The target is ABC-three component system middle component 1, from Bacillaceae: MSNFNRVHNRLIQKNFTTLENEEVEREGFSLYVNETISVFLKQIHTELELENIKFYSNQIRLILLEQGKNIYNSYLIICADKEMDYEKFYMIERNNIVLRKYVVRDENDLNRIPFFR

The starting binder is a nanobody (VHH): EVQLVESGGGLVQAGGSLRLSCAASGFTGIIYFMTWYRQAPGKEREWVAAIIIDGKTRYADSVKGRFTISRDNSKNTVYLQMNSLKPEDTAVYYCNVDSDDDGYNYVDYWGQGTQVTVSS

Structure prediction before any mutation:
């Protein structure tokens, strides 16, 4: 099972619904929402895509501003292959620029996400 | 010490133009995200426009086509060109900038505001 599908299934289990948004989809995200939380889900295929993480975060901030949504209730979940370097992912998750971020490489990484516990 | 200084406000007749500036100083990191907000008397502060470091911009629906946000990264300065001004644009305009403290801490900073008054 892909890590994208692992996260998708857990979001659905936690009563998130998908929200259609052309701009979100054009930028390569899938958007999930409940009454209070927005989750942007992105699959990456290379470690080089990690260099764009701050641009992804800022794109999401622009979208949230236009929608009038609270940026502190929003998350970016990045699905990656488990062979990718853990130290880069740890640095990404410690990044406190506005948007909370998690990297999922396997099932165990889901347990670090607050609204999945 | 981090400082944001807005300038360029004033009194203008409807249909006129103003250019606001916000100079940011004292930052040690990269400024990825710069925004303008405004607050009219008796109203909540509302978002006007935002620009990120790669040049992408967004605007509130009420100002699209009339206002243009831009930035000069060499001066850490954001601008708001306001054209075709209307009386409902009357407000105190605030600059907002995020600090990137080595990517680990979010701290936002606000300027003092600059008054824009549009007479009918």
């Amino acid at each position: 099972m892909s890590n994208f599908n692992r996260v998708h299934n857990r979001l659905i289990q936690k009563n998130f619904t998908t929200l259609e948004n052309e701009e979100v989809e054009r930028e390569g995200f899938s958007l999930y929402v409940n009454e209070t939380i927005s989750v942007f889900l992105k699959q990456i295929h290379t470690e080089l895509e990690l260099e764009n993480i701050k641009f992804y975060s800022n794109q999401i901030r622009l979208i949230l501003l236009e929608q009038g949504k609270n940026i502190y209730n929003s998350y970016l979940i990045i699905c990656a292959d488990k062979e990718m370097d853990y130290e880069k992912f740890y640095m990404i998750e410690r990044n406190n620029i506005v948007l909370r971020k998690y990297v999922v490489r396997d099932e165990n990484d889901l347990n670090r996400i607050p609204f999945f516990r | 010490e981090v400082q944001l200084v807005e300038s360029g406000g004033g009194l203008v007749q409807a249909g006129g133009s103003l250019r606001l500036s916000c100079a940011a100083s004292g930052f040690t990191g990269i400024i990825y995200f710069m925004t303008w907000y405004r607050q009219a008397p008796g109203k909540e502060r509302e978002w006007v426009a935002a620009i990120i470091i790669d040049g992408k911009t967004r605007y509130a629906d009420s100002v699209k086509g009339r206002f243009t946000i831009s930035r000069d990264n060499s001066k850490n300065t954001v601008y708001l060109q306001m054209n075709s001004l209307k009386p409902e644009d009357t407000a105190v305009y605030y600059c907002n900038v995020d600090s990137d403290d080595d990517g680990y801490n979010y701290v936002d900073y606000w300027g003092q505001g600059t008054q824009v008054t549009v007479s009918s």

The site takes in a helical stretch of the target bearing Lys54, Phe55, Asn58, Gln59, Arg61, Leu62, Leu65 and Glu66, along with Glu27 and a helix and loop running from Met91 to Val98. Numbering is sequential along each chain and follows no antibody scheme. All structures and binding outcomes here are computed, not measured.

The first trial makes Tyr32→Arg in the binder's CDR1 and Tyr106→Leu in CDR3. The starting design cannot be placed reliably on the target, so neither tyrosine has known contacts. Predicted binding after the pair is reduced. The variant has no dependable pose to explain why, and the start remains the running best.

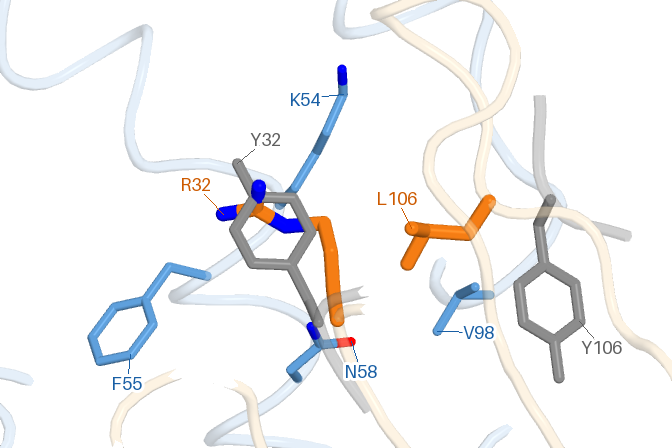
Tyr32→Arg and Tyr106→Leu near target Lys54, Phe55, Asn58 and Val98, with the old binder overlaid on the new pose, old side chains gray, new ones orange and target residues blue. In every panel, a dashed line is a polar contact in that particular model; some don't hold up in repeat predictions, and the text doesn't count them.

Trial 2 pairs Tyr32→Ser with Ile52→Tyr in CDR2, again on the starting design. Modelled affinity worsens. The pose is still uncertain, neither change can be blamed alone, and both are dropped.

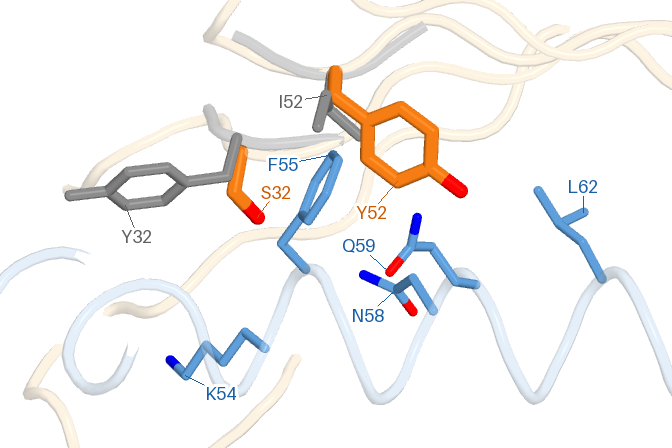
Tyr32→Ser and Ile52→Tyr, overlaid on the new pose, near target Phe55, Asn58, Gln59 and Leu62.

Trial 3 introduces Tyr104→Gly into CDR3, which keeps predicted affinity about level. There is still no trustworthy pose to interpret, and Tyr104 stays.

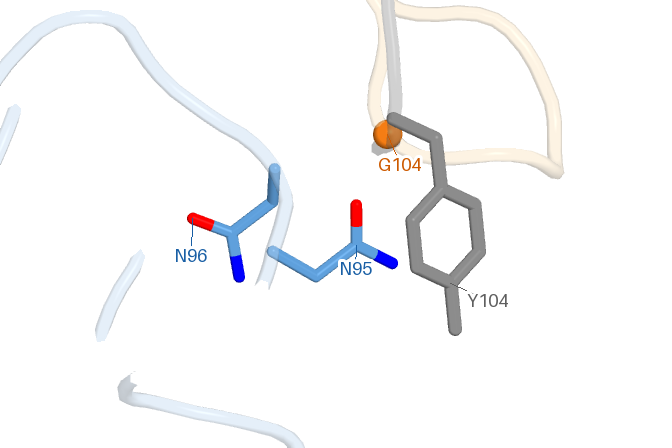
Tyr104→Gly, overlaid on the new pose, near target Asn95 and Asn96.

Trial 4 combines Tyr32→Gly with Gly103→Asn in CDR3. Computed binding improves, and this becomes the running best. A credible pose now emerges, with Gly32 grazing target Asn58 and Asn103 making no consistent contact. Removing the ring may let CDR1 approach the helix, though the trial does not separate the two changes.

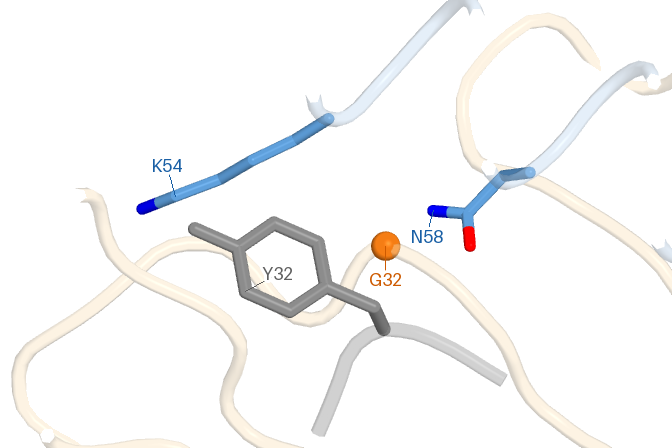
Tyr32→Gly beside target Lys54 and Asn58.

Trial 5 makes Arg58→Ala in CDR2, where the arginine forms salt bridges with target Glu23 and Glu66 and rests against Leu62 and Glu66. Predicted affinity improves, and the change is carried forward. Alanine gives up the bridges but still lies against target Leu62 and Glu66. Exposed salt bridges often contribute little net energy, and a short side chain may fit the helix more easily.

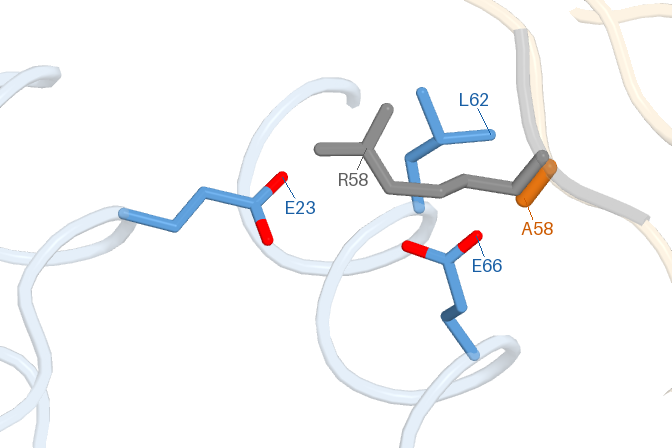
Arg58→Ala with target Glu23, Leu62 and Glu66.

Trial 6 makes Phe33→Asp in CDR1 and Asp98→Tyr in CDR3. Phe33 sits against target Asn58, Arg61, Leu62 and Leu65, while Asp98 forms a salt bridge with Arg61. Introducing the pair lowers expected affinity sharply, and it is discarded. No reliable pose remains. Putting a charge on a largely nonpolar patch and removing the arginine's partner could each contribute.

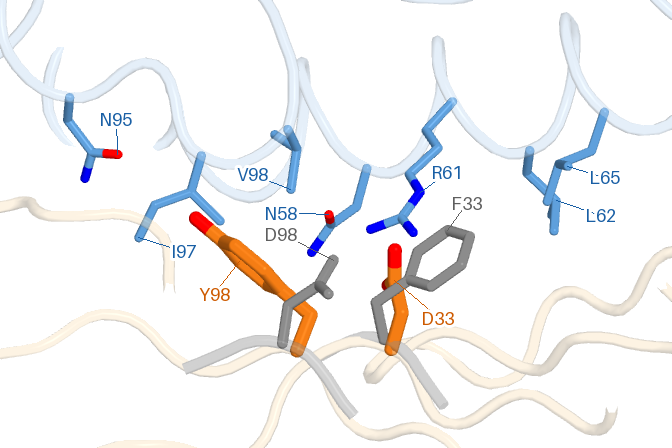
Phe33→Asp and Asp98→Tyr, laid onto the earlier pose, near target Asn58, Arg61, Leu62, Leu65 and Ile97.

Trial 7 makes Gly32→Tyr and Asp98→Glu, altering a light contact with target Asn58 and the bridge to target Arg61. Predicted binding is reduced, so the running best stands. Glutamate keeps the bridge, and tyrosine only brushes target Lys54 and Asn58. The ring may add bulk for little return, or the longer acid may fit less well.

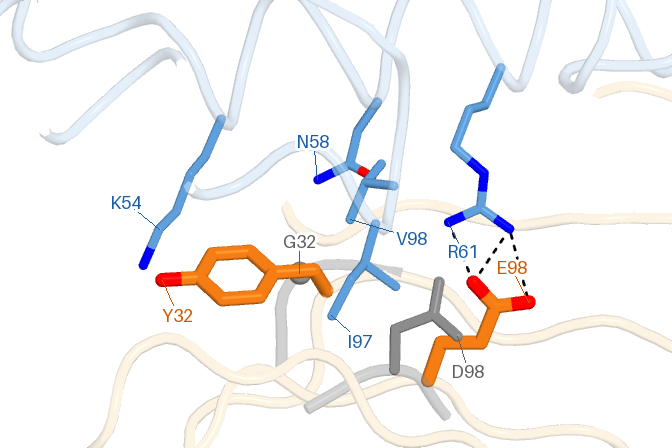
Gly32→Tyr and Asp98→Glu near target Lys54, Asn58 and Arg61.

Trial 8 makes Tyr104→Leu, replacing a ring that leans on target Met91. Modelled affinity is about maintained, and the tyrosine is kept. Leucine makes only glancing contact with target Ile97, which suggests that the ring is not essential at this stage.

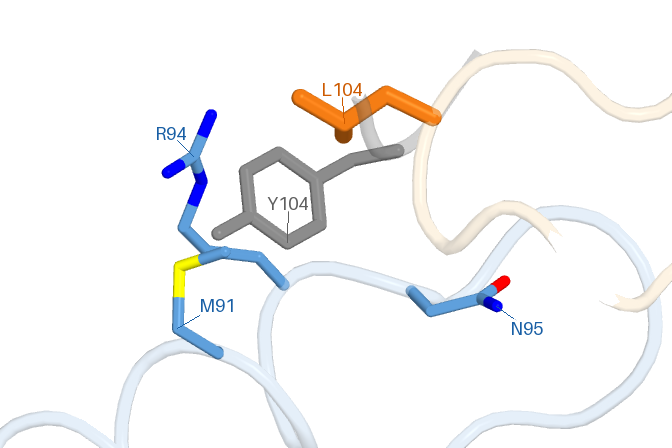
Tyr104→Leu near target Met91, Arg94 and Asn95.

Trial 9 makes Tyr59→Leu in CDR2 and Asp101→Asn in CDR3. Tyr59 just reaches target Glu66, and Asp101 has no lasting contact. Introducing both leaves predicted affinity much the same, and neither is adopted. Neither new residue engages the target steadily, so there is probably little gained or lost.

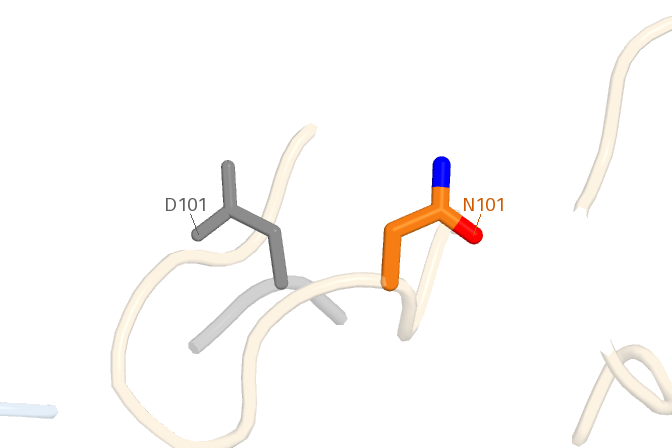
Asp101→Asn, overlaid on the new pose, with no target residue near enough to draw.

Trial 10 makes Ala50→Glu in CDR2, where the methyl group lightly touches target Leu62 and Leu65. Computed binding is greatly reduced, and alanine stays. The variant can no longer be placed with confidence. A larger, charged side chain probably has neither room nor a partner beside those leucines.

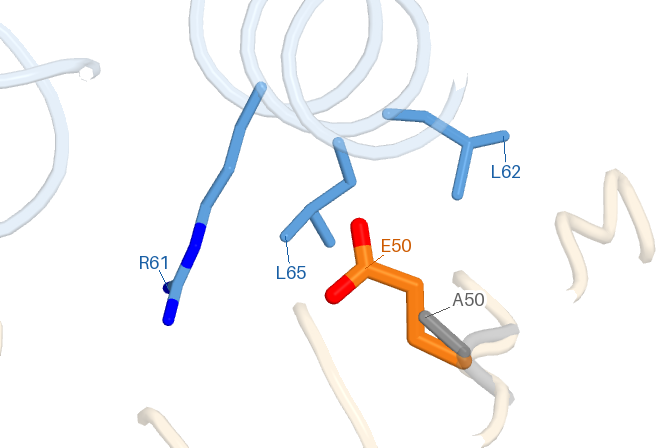
Ala50→Glu, laid onto the earlier pose, near target Arg61, Leu62 and Leu65.

Trial 11 makes Gly29→Phe in CDR1 and Asp54→Asn in CDR2. Gly29 has no stable contact, while Asp54 lies against target Phe55. Predicted affinity improves, and both changes join the running best. Phe29 finds no steady partner either, and Asn54 stays on Phe55. A neutral amide may suit that aromatic neighbour better than a charge does, but an indirect effect of Phe29 cannot be excluded.

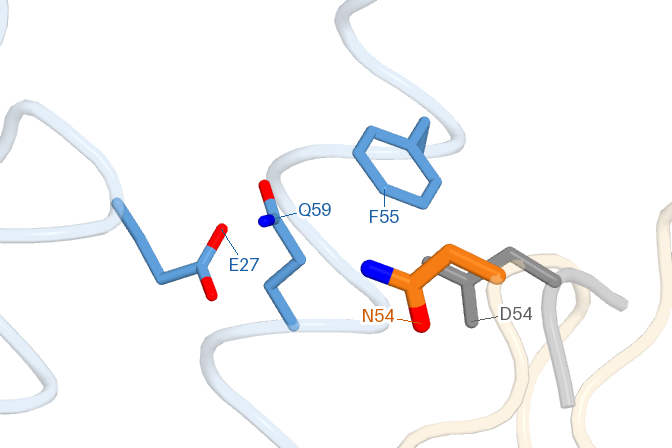
Asp54→Asn with target Glu27, Phe55 and Gln59.

Trial 12 makes Asn103→Glu, at a residue that now skims target Lys54 and Met91. Introducing the acid keeps expected affinity roughly level, so asparagine remains. Glu103 holds no regular contact, and binder Asp102 loses its salt bridge to target Lys54, apparently at little net cost.

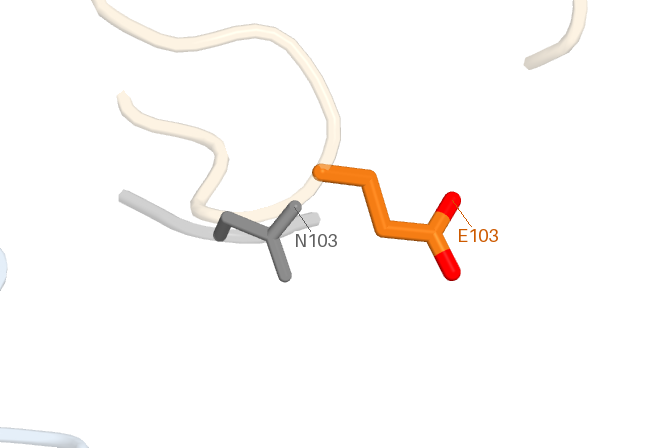
Asn103→Glu, overlaid on the new pose, with no target residue within drawing range.

Trial 13 makes Ile53→Thr in CDR2, where isoleucine presses on target Phe55. Predicted binding improves, giving a new running best. Threonine touches Phe55 only lightly, while binder Tyr59 gains a backbone hydrogen bond to target Glu66. The smaller side chain may let CDR2 settle better along the helix.

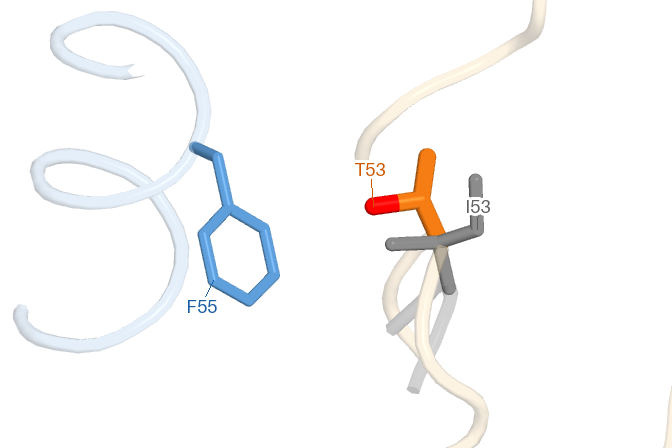
Ile53→Thr beside target Phe55.

Trial 14 makes Asn103→Asp, where the amide has slight contact with target Met91. Modelled affinity worsens, and the change is dropped. Asp103 has no steady partner, and neighbouring Tyr104 loses its packing against target Lys54 and Ile92 and its backbone hydrogen bond to Asn95. Since glutamate is tolerated in an earlier design, charge alone is an unlikely explanation. A carboxylate held closer to the backbone may shift the loop.

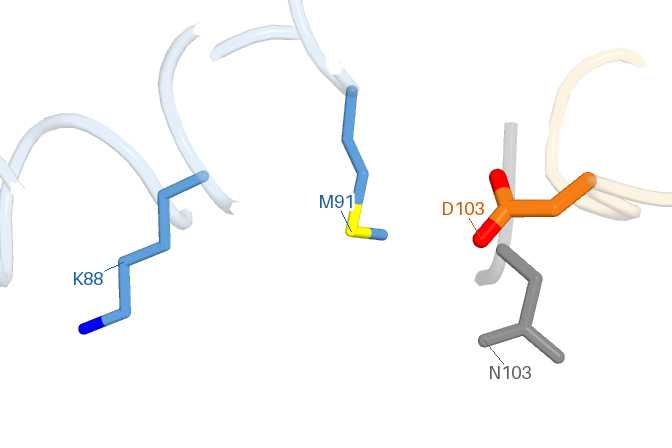
Asn103→Asp near target Lys88 and Met91.

Trial 15 makes Ile52→Leu and Thr53→Asp. Ile52 nestles among target Phe55, Asn58, Gln59 and Leu62, and Thr53 grazes Phe55. Introducing the pair lowers predicted affinity, and neither is kept. Leu52 loses Phe55, which Asp53 still brushes. Binder Asp100 gains a salt bridge to target Lys101, but binder Gly32 and Tyr59 lose their backbone hydrogen bonds to the helix, and binder Lys56 no longer rests on target Glu27. Altered branching or the new charge may unseat CDR2.

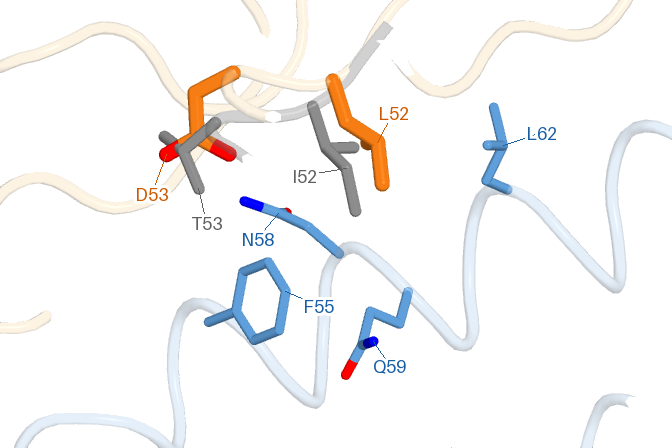
Ile52→Leu and Thr53→Asp with target Phe55, Asn58, Gln59 and Leu62.

Trial 16 makes Phe33→Leu and Tyr106→Arg. Phe33 covers target Asn58, Arg61 and Leu62, and Tyr106 lies on target Ile97 and Val98. Computed binding is reduced, leaving the running best in place. Arg106 retains both contacts and adds a hydrogen bond to target Tyr72, and binder Tyr104 gains packing against target Asn95. Leu33, however, reaches only Arg61, and binder Gly32, Tyr59 and Asp100 lose hydrogen bonds to the target. Poorer coverage of the helix is a plausible cause, though the two changes are confounded.

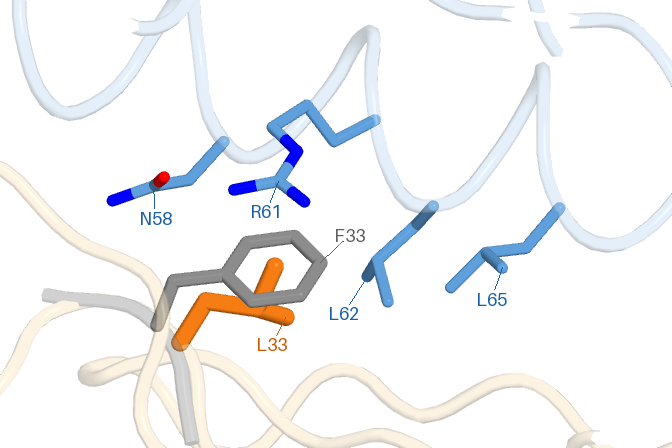
Phe33→Leu with target Asn58, Arg61, Leu62 and Leu65.

Trial 17 makes Phe33→Ala alone, taking the ring away from target Asn58, Arg61 and Leu62. Predicted affinity worsens greatly, and Phe33 stays. The pose becomes unreliable, probably because a methyl group cannot fill the space the ring occupies.

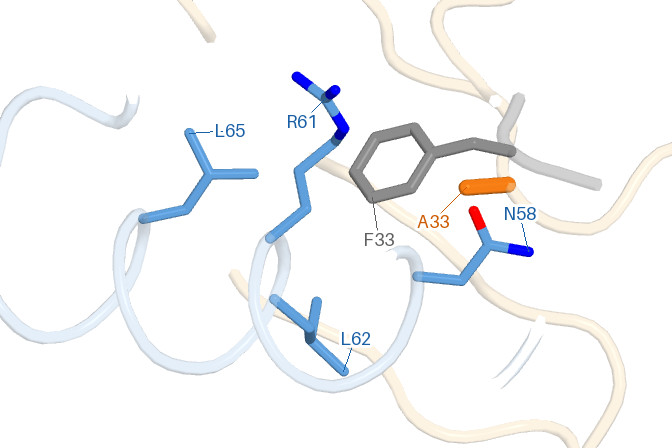
Phe33→Ala, laid onto the earlier pose, near target Asn58, Arg61, Leu62 and Leu65.

Trial 18 makes Phe33→Gly, removing the side chain from that same patch entirely. Introducing glycine lowers expected affinity steeply, and it is not adopted. Again no dependable pose results. Alanine behaves alike, so lost packing is a likelier cause than added flexibility.

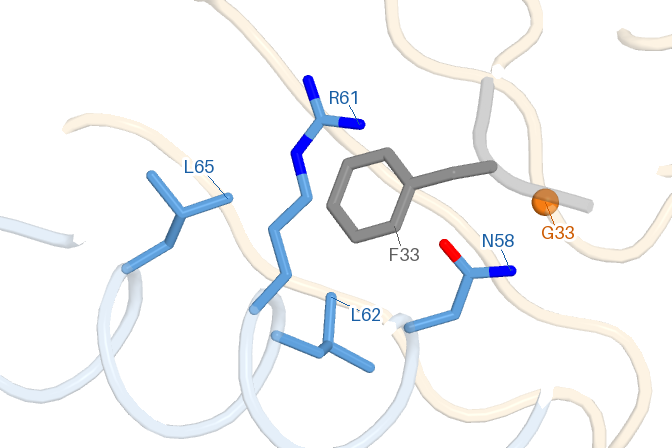
Phe33→Gly, laid onto the earlier pose, near target Asn58, Arg61, Leu62 and Leu65.

The best design overall comes from trial 13 and carries Gly29→Phe, Tyr32→Gly, Ile53→Thr, Asp54→Asn, Arg58→Ala and Gly103→Asn: EVQLVESGGGLVQAGGSLRLSCAASGFTFIIGFMTWYRQAPGKEREWVAAIITNGKTAYADSVKGRFTISRDNSKNTVYLQMNSLKPEDTAVYYCNVDSDDDNYNYVDYWGQGTQVTVSS

It is predicted to bind far better than the start, with moderate confidence in the modelled interface.

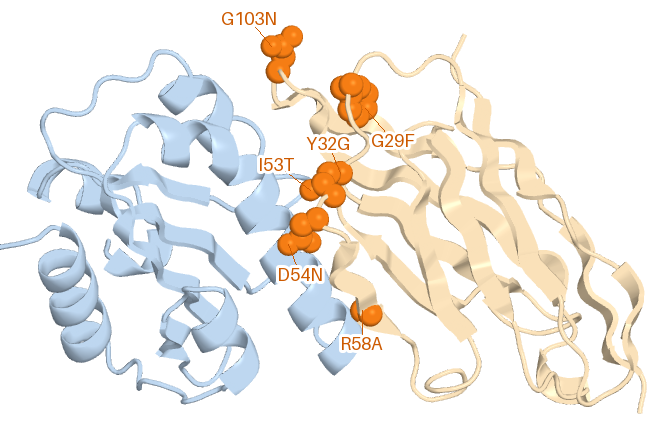
The whole final complex, with the target pale blue, the binder pale orange and side chains that differ from the start as orange spheres.

The predictions favor a binder that lays nonpolar side chains along the target helix from Phe55 to Leu65. The clearest requirement is a large hydrophobic group at binder position 33, where every variant lacking phenylalanine fares worse. Binder Ile52 and framework Trp47 extend that surface. Around it, compact, uncharged residues are favored: Ala50, Thr53 and Ala58 on the evidence of single changes, and Gly32 and Asn54 only on that of paired ones.

Complementary charges flank this core in the model, with binder Asp98 meeting target Arg61, binder Lys56 meeting target Glu27 and binder Lys64 meeting target Glu66. In CDR3, Tyr104 and Tyr106 cover target Met91, Ile92, Ile97 and Val98, and Asp100 hydrogen bonds to target Asn95, although leucine is tolerated at 104 in an earlier design. The predictions argue against shrinking Phe33, placing a bulky acid at binder position 50 or putting aspartate at 103. They also caution against valuing a salt bridge above a close fit to the helix.